Student: The starting design is a nanobody, and its target is a bacterial repeat domain-containing protein from a Verrucomicrobiota bacterium.

Target: MSHGTGGTVTPASGWKNSGTAVSISATPTSNTSVSYSFSGWAGTGTGSYSGTNNPASVTMNGPISENAAFTQSPVQVTVQTNPANRSFTVDGTSYTATQTFSWQPGSSHTIATTSPQSGDTGVRYVWSNWSGGGAISHTVAPTTNKTYTANFTTQYYLTMSAGTGGKVTPSSGWKSSGAAVSISATPAIGYTFTGWTGSGTASYTGSTNPISIMMGGPITETAAFTH

Starting design: QVQLVETGGGSVQAGDSLTLSCAASERIFSNYFLGWYRQVPGKEREPVAALIGSDGPANYADSVEGRFTISRDNAKNTMYLRMSSLKPEDTAVYYCAAFRLGSSESNNGYWGQGTQVTVSS

Computed backbone of the complex, before any changes:
């Protein structure tokens, strides 16, 4: 008894009495990573079996060799993004929702995304990695079930403005979600800082200067000065 | 209307660990940007740690990275700050804060009353 890749057989190889009918069976491998199906027996020797019965019977009228063949099912491959609903391509076709594919095992496919991707006003997504590694656009050839996730960092735009009579730091720009940003207003000669007016999630309105804010969304901060 | 209450402050020695708790009056964690802040008297209130929704990473100030861990327990409606390897520089009043997610919310957020942490050398 022998077998190709993708399963097991019973009974094991061994001596049997002449004229004995022996039941042979093949068990395909099936788990979360791979799935096989039984393809057939190839037998040699008097009383052997060749065909697709499983189990099958052989009669021991001499030495018998039986080989079980298995065929791998298509692999189930999931391609998605985190955060969800970012744009990606598989073999040049664009998607935004999570996709599941049935591919021939070991076939070559291109997965790709772009960076940055715009969200709502003041929101963007910057590609960090694919969960399995590789460049932003690269080929994969899985032989088992796989999930490929494009991971993105969310960024929010910080708008910084100064009224007449001073300067602000930092300059306007993109910041990572949750980042702590120290904002500072510097009055010009003859002016006094009077306060920040902020809008957006976790913005600051008040007179503390400098002040650290956390980027909870797009934020505008405007410093005011009086002469 | 969200109410936040910090507990777990106290006096400890340098090198010790302490865990702060922030209990919320309603379920907030999937719909809010959550943060821990601290203030030393005479200085600005500064951010310490942030937890962004259910699917974002935690963020930390440089001065606490590797030592502090923010987390949440949705069943208890409570956020935590686990502080290890405490230094005298960590002495401050610690506040938790919650900011409702959504572009239509423009506010300074909801804040707790604060809890004192004192680290002796």
């Amino acid at each position: 008894m022998s077998h190709g890749t993708g399963g097991t057989v019973t009974p094991a190889s061994g001596w049997k009495n002449s004229g004995t009918a022996v039941s042979i069976s093949a068990t395909p491998t099936s788990n979360t990573s791979v799935s096989y199906s039984f393809s057939g027996w190839a037998g040699t020797g008097t009383g052997s079996y060749s065909g697709t019965n499983n189990p099958a019977s052989v009669t021991m009228n001499g030495p018998i060799s039986e080989n079980a063949a298995f065929t791998q099912s298509p692999v189930q491959v999931t391609v998605q993004t985190n955060p969800a609903n970012r744009s990606f391509t598989v073999d040049g076709t664009s998607y935004t929702a999570t996709q599941t594919f049935s591919w021939q095992p070991g076939s070559s496919h291109t997965i790709a995304t772009t960076s940055p991707q715009s969200g709502d006003t003041g929101v963007r997504y910057v590609w960090s990695n694919w969960s399995g590694g590789g460049a932003i656009s690269h080929t994969v050839a899985p032989t088992t079930n796989k999930t490929y996730t494009a991971n993105f960092t969310t960024q929010y735009y910080l708008t910084m403005s100064a009224g007449t009579g001073g300067k602000v730091t930092p300059s306007s720009g993109w910041k990572s979600s949750g980042a702590a940003v120290s904002i500072s207003a510097t009055p010009a000669i003859g002016y006094t800082f009077t306060g920040w007016t902020g809008s957006g999630t976790a913005s600051y309105t008040g007179s503390t200067n400098p002040i650290s804010i956390m980027m909870g969304g797009p934020i505008t901060e405007t410093a005011a000065f009086t002469h | 209307q969200v109410q936040l209450v910090e507990t777990g402050g106290g006096s400890v020695q340098a090198g010790d660990s302490l865990t702060l708790s922030c209990a919320a009056s309603e379920r907030i964690f999937s719909n809010y940007f959550l943060g821990w802040y601290r203030q030393v008297p005479g200085k600005e209130r500064e951010p310490v740690a942030a937890l962004i929704g259910s699917d974002g990473p935690a963020n930390y100030a440089d001065s606490v990275e590797g030592r502090f861990t923010i987390s949440r327990d949705n069943a208890k409606n409570t956020m935590y700050l686990r502080m290890s390897s405490l230094k005298p520089e960590d002495t401050a009043v610690y506040y938790c804060a919650a900011f409702r997610l959504g572009s239509s919310e423009s506010n300074n957020g909801y804040w707790g009353q604060g809890t004192q942490v004192t680290v002796s050398s």

How does it sit?

Tutor: It has no reliable pose, so its contacts are unknown. Every structure here, and every verdict on binding, is computed rather than measured. Numbering runs sequentially along each chain, without an antibody scheme. Each candidate makes swaps in the binder and is compared with the incumbent, the best design so far.

Student: How does Phe99 to Val, in CDR3, affect the favourability of binding?

Tutor: It is predicted to go down. The pose stays uncertain, so contacts can't explain why.

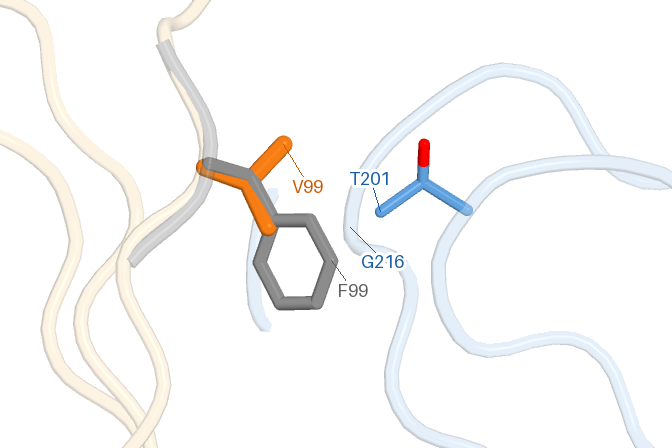
Phe99 to Val near target Thr201 and Gly216, with the old binder overlaid on the new pose; old side chains are gray, new ones orange and target residues blue. Here and below, any dashes link polar atoms that lie close in one sampled model; the text goes by what most predictions agree on, which may be fewer bonds.

Student: Could Asn107 to Asp, also in CDR3, cost the binder some grip?

Tutor: No, the predicted grip stays about as before. The added charge settles no pose, and the swap is dropped.

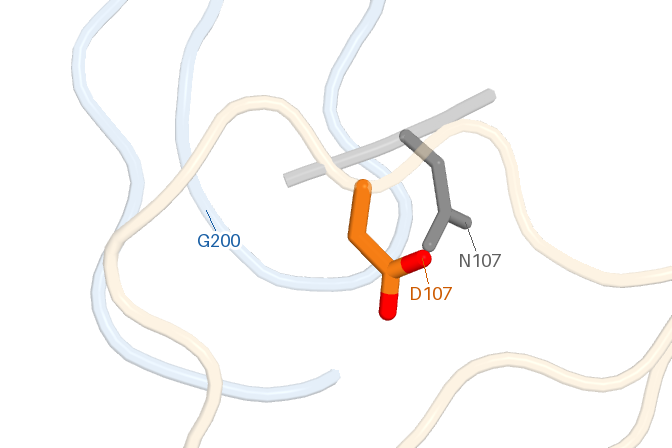
Asn107 to Asp near target Gly200.

Student: If the binder carried Asn108 to Trp next door, would binding get stronger?

Tutor: No, it is expected to weaken, with no dependable pose to suggest a cause.

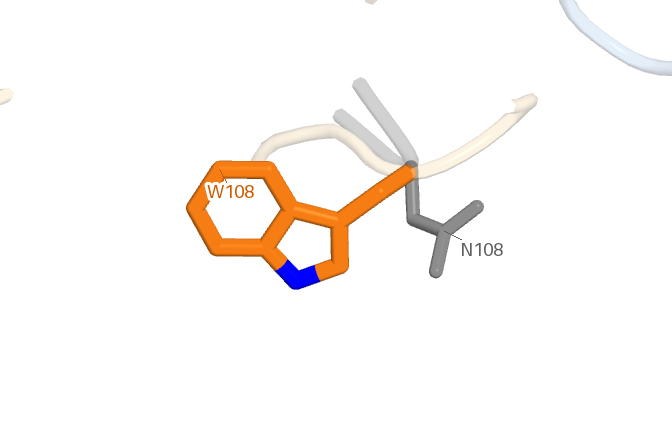
Asn108 to Trp, with the old binder overlaid on the new pose and no target residue near enough to draw.

Student: What does Asn59 to Arg, in CDR2, do to binding?

Tutor: The prediction hardly moves. Arg hydrogen-bonds to the backbone of target Ser177 and rests against Gly178, but that brings no clear advantage, so the starting design remains the incumbent.

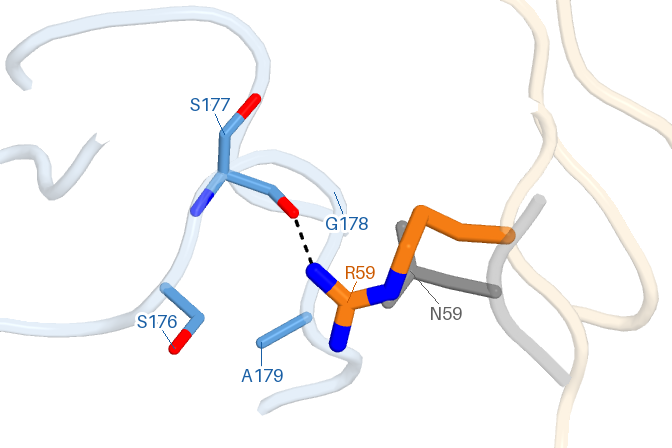
Asn59 to Arg beside target Ser177 and Gly178.

Student: Could Ile52 to Ser in CDR2, together with Leu101 to Glu in CDR3, loosen the grip? Neither old residue has a known contact.

Tutor: No, the predicted grip tightens greatly, making this the incumbent. Ser52 hydrogen-bonds to target Ser177, while Glu101 bonds to target Tyr156 and Ser177 and lies against the tyrosine. Polar groups probably suit these hydroxyl-bearing residues better than hydrocarbon does, though this candidate can't divide the credit.

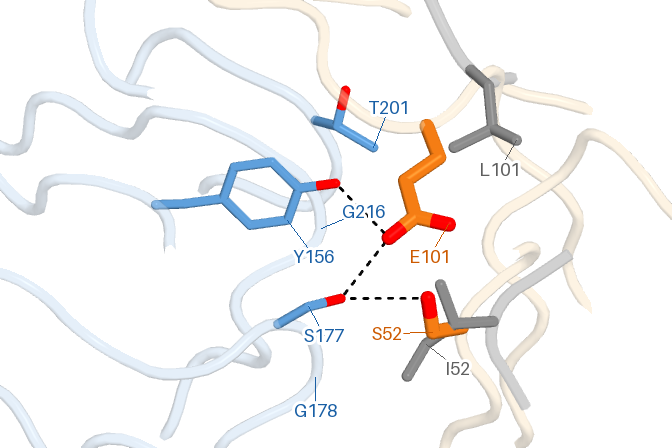
Ile52 to Ser and Leu101 to Glu around target Tyr156 and Ser177.

Student: Pro57 in CDR2 makes no consistent contact. Would Pro57 to Ile strengthen binding?

Tutor: Yes, modelled binding gets stronger, and Ile is kept. It packs against target Thr153, plausibly reaching a surface that proline's compact ring misses. Framework Glu44 also gains packing with target Thr208 and Ile211, although some contacts elsewhere disappear.

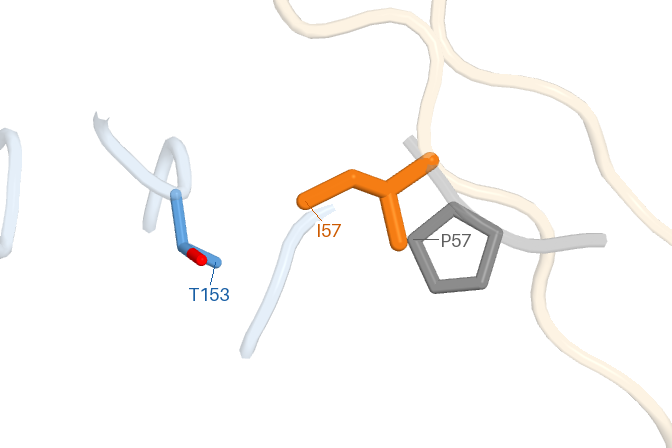
Pro57 to Ile beside target Thr153.

Student: Binder Glu101 bonds to target Tyr156 and Ser177. How does Glu101 to Leu affect binding?

Tutor: It becomes less favourable in the prediction, so Glu stays. Leu only grazes target Thr201 and Gly216, and its side chain cannot accept hydrogen bonds. Since binder Ser52 is unchanged, Glu101 evidently contributes in its own right.

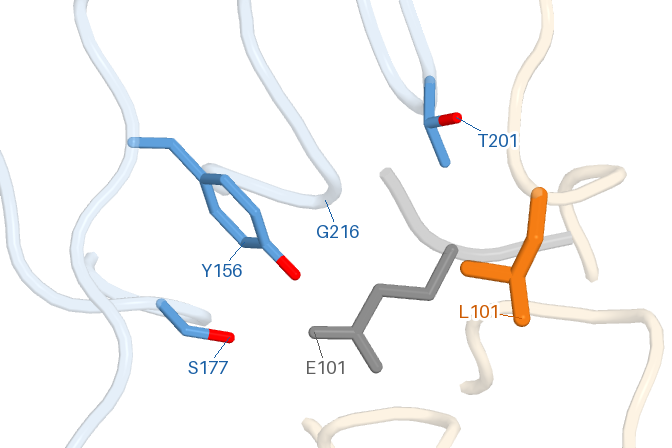
Glu101 to Leu among target Tyr156, Ser177, Thr201 and Gly216.

Student: Binder Phe99 now rests on target Thr201 and Ala202. Could Phe99 to Tyr cost some grip?

Tutor: No, the computed grip tightens, and Tyr joins the incumbent. It keeps both contacts, while binder Asp55 gains packing with target Thr154 and binder Glu105 forms a backbone bond with target Gly200. The hydroxyl shows no bond of its own, so any benefit may be indirect.

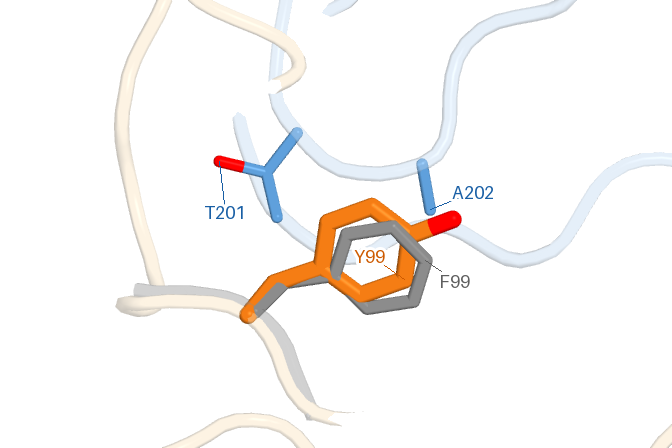
Phe99 to Tyr against target Thr201 and Ala202.

Student: Would Ser52 to Ile with Glu101 to Lys strengthen binding? Both current residues bond to target Ser177, and Glu also to Tyr156.

Tutor: No, predicted binding weakens sharply, and both swaps are dropped. Ile merely packs against target Ser177, and Lys just brushes Thr201. Binder Ser54 also loses target Thr154. The vanished hydrogen bonds are a likely cause, but neither swap can be blamed alone.

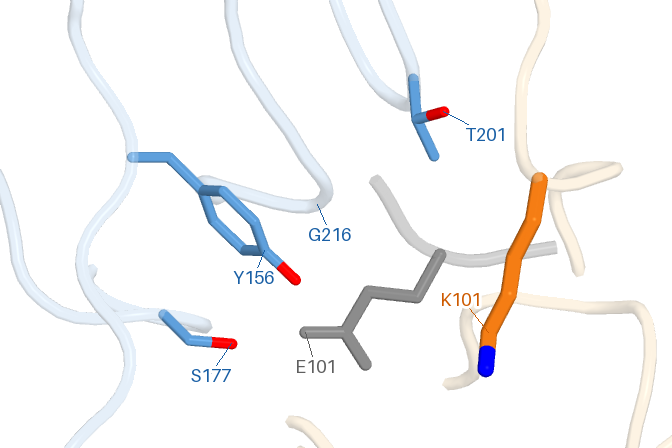
Glu101 to Lys among target Tyr156, Ser177, Thr201 and Gly216.

Student: Gly102 in CDR3 makes a backbone bond with target Gly216. What does Gly102 to Val do?

Tutor: Computed favourability falls steeply, so Gly stays. Val packs against target Tyr156, but the backbone bond goes, as do the bonds from binder Ser52 and Ser54 to target Ser177 and Thr154. The loop probably needs glycine's smallness or flexibility to sit this close.

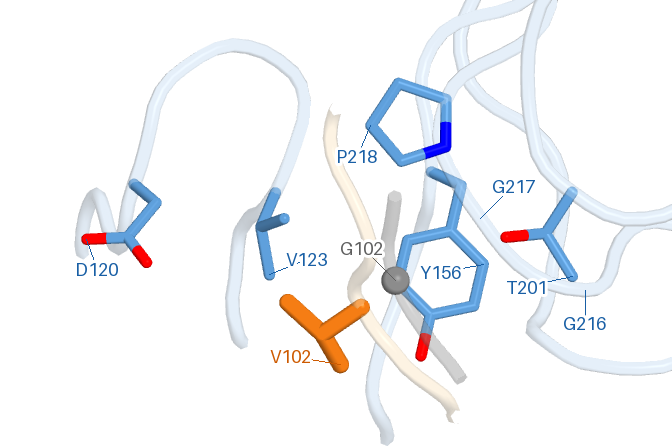
Gly102 to Val near target Tyr156 and Gly216.

Student: Binder Ser52 bonds to target Ser177. Could Ser52 to Asp loosen the grip?

Tutor: Yes, the modelled grip loosens greatly, and Ser is retained. Asp still bonds to target Ser177, but binder Ser54 and Asp55 lose their packing against target Thr154. Perhaps another negative charge sits poorly near binder Asp55 and Glu101.

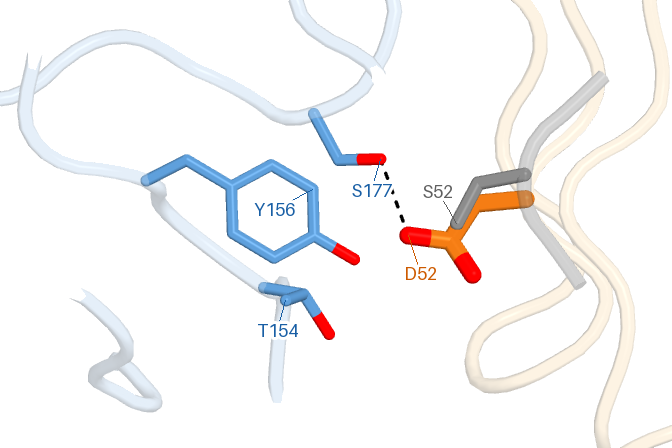
Ser52 to Asp near target Thr154, Tyr156 and Ser177.

Student: Phe33 in CDR1 touches target Gly178, Met214, Met215 and Gly216, and binder Tyr99 touches target Thr201 and Ala202. Would Phe33 to Tyr with Tyr99 to Arg strengthen binding?

Tutor: No, it is predicted to become far weaker, and the pair is discarded. No reliable pose remains. Added polarity may disrupt these packing sites, but the two effects can't be separated.

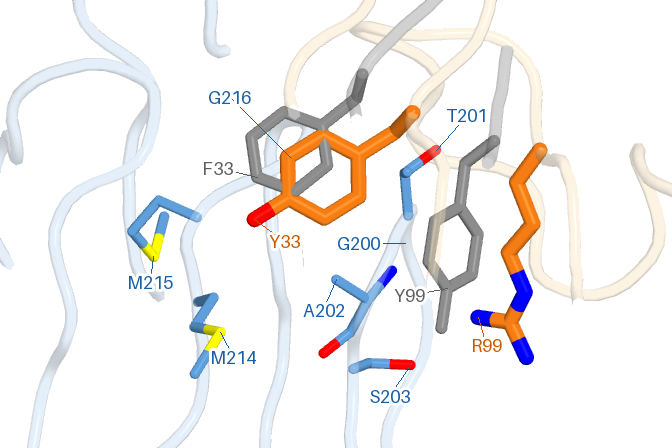
Phe33 to Tyr and Tyr99 to Arg near target Thr201, Ala202 and Met214.

Student: Starting from those same Phe33 contacts, how does Phe33 to Leu affect binding?

Tutor: Predicted favourability goes up, giving a new incumbent. Leu packs only against target Met214. CDR3 trades some backbone bonds for a bond from Ser106 to target Gly198 and packing of Asn107 against target Thr201. A smaller hydrophobic side chain may let the surrounding loops settle better.

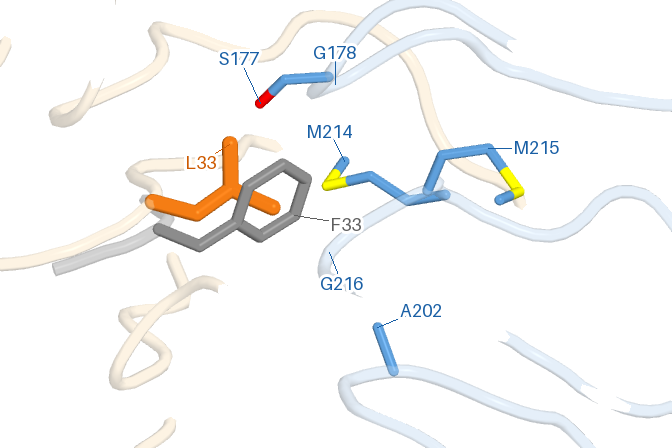
Phe33 to Leu near target Gly178 and Met214.

Student: Could Glu101 to Trp, replacing the partner of target Tyr156 and Ser177, cost some grip?

Tutor: Yes, a great deal in the prediction, so Glu remains. Trp scarcely reaches target Tyr125 and Tyr156, and binder Gly102 loses its bond to target Gly216. The bulky ring apparently can't stand in for the carboxylate's hydrogen bonds.

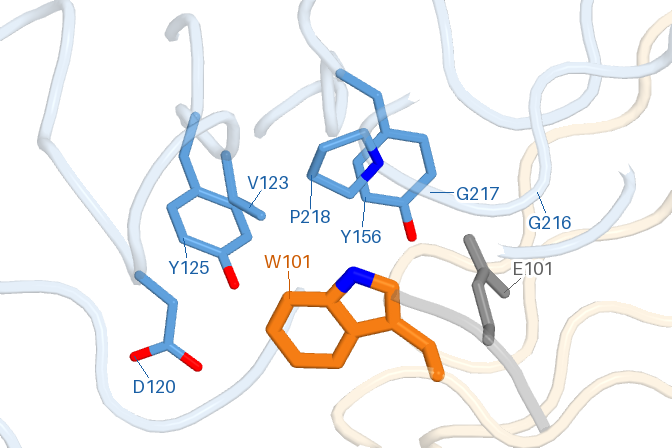
Glu101 to Trp near target Tyr125, Tyr156 and Gly216.

Student: Ser103 in CDR3 bonds through its backbone to target Thr201. Would Ser103 to Pro strengthen binding?

Tutor: No, it is expected to stay about the same, and Pro isn't adopted. It packs against target Val123 and Pro218, while the backbones of binder Gly102 and Ser106 take over bonding to target Thr201. Gains and losses seem to cancel.

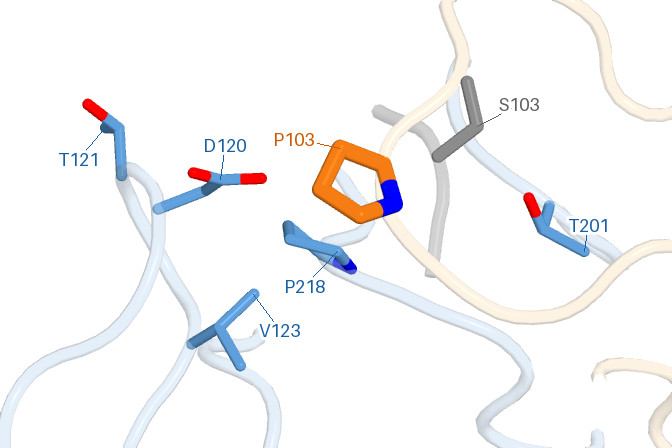
Ser103 to Pro near target Val123, Thr201 and Pro218.

Student: And how does Glu101 to Ile, at that contact with target Tyr156 and Ser177, affect binding?

Tutor: The predicted drop is large, and the incumbent stands. Ile makes only glancing contact with target Tyr156, and binder Ser52 and Ser54 lose their hydrogen bonds too. That suggests Glu101 helps hold CDR2 in place as well.

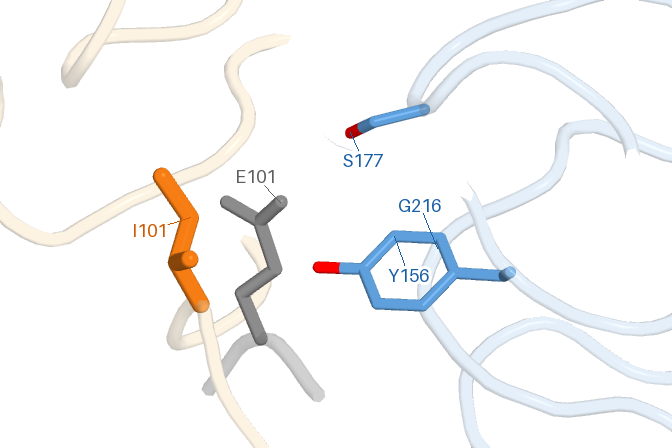
Glu101 to Ile near target Tyr156, Ser177 and Gly216.

Student: Glu105 in CDR3 only skims target Gly200 and Thr201. Could Glu105 to Phe loosen the grip?

Tutor: No, the computed grip is essentially unchanged, and Glu stays. Phe skims the same residues, so this side chain probably matters little.

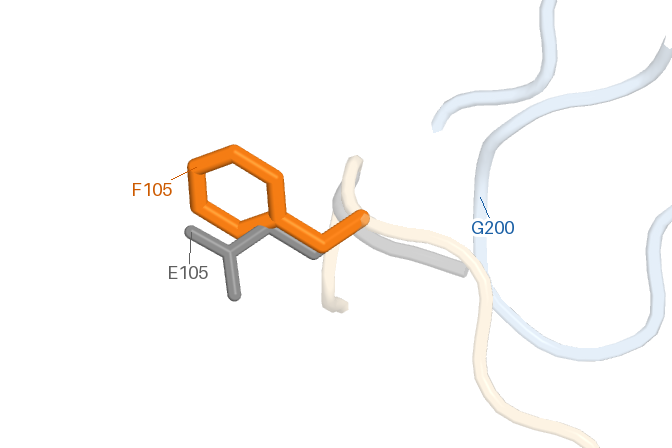
Glu105 to Phe near target Gly200.

Student: Which design comes out best overall?

Tutor: The one carrying Phe33 to Leu, Ile52 to Ser, Pro57 to Ile, Phe99 to Tyr and Leu101 to Glu. It has a confidently modelled interface and is predicted to bind far better than the start.

Final design: QVQLVETGGGSVQAGDSLTLSCAASERIFSNYLLGWYRQVPGKEREPVAALSGSDGIANYADSVEGRFTISRDNAKNTMYLRMSSLKPEDTAVYYCAAYREGSSESNNGYWGQGTQVTVSS

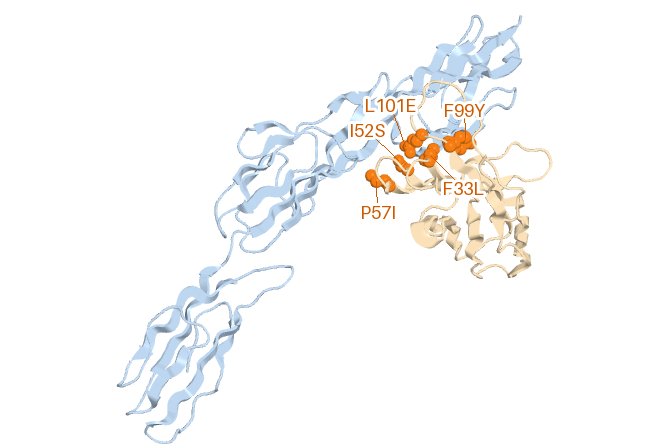
The final complex, with the target pale blue, the binder pale orange and side chains that differ from the start as orange spheres.

Student: So what does this target want from a binder?

Tutor: The predictions favor hydrogen-bonding partners for target Tyr156 and Ser177: Glu at binder position 101 and a small, neutral Ser at 52. Gly102 lets CDR3 meet the target's backbone at Gly216. Around these, they favor packing by Leu33 on target Met214, Ile57 on target Thr153, and Tyr99 on target Thr201 and Ala202.

The framework takes part too, with Tyr37 and Pro47 against target Met214 and Glu44 bonding to target Tyr204 and Thr208, though no swap tests those positions. Binder positions 103 and 105 tolerate the swaps tried.

The predictions argue against hydrophobic replacements for binder Glu101, a negative charge at 52, Val at 102, and Tyr33 combined with Arg99. They reward contacts that fit together, since a swap can keep its own hydrogen bond and still unsettle its neighbours.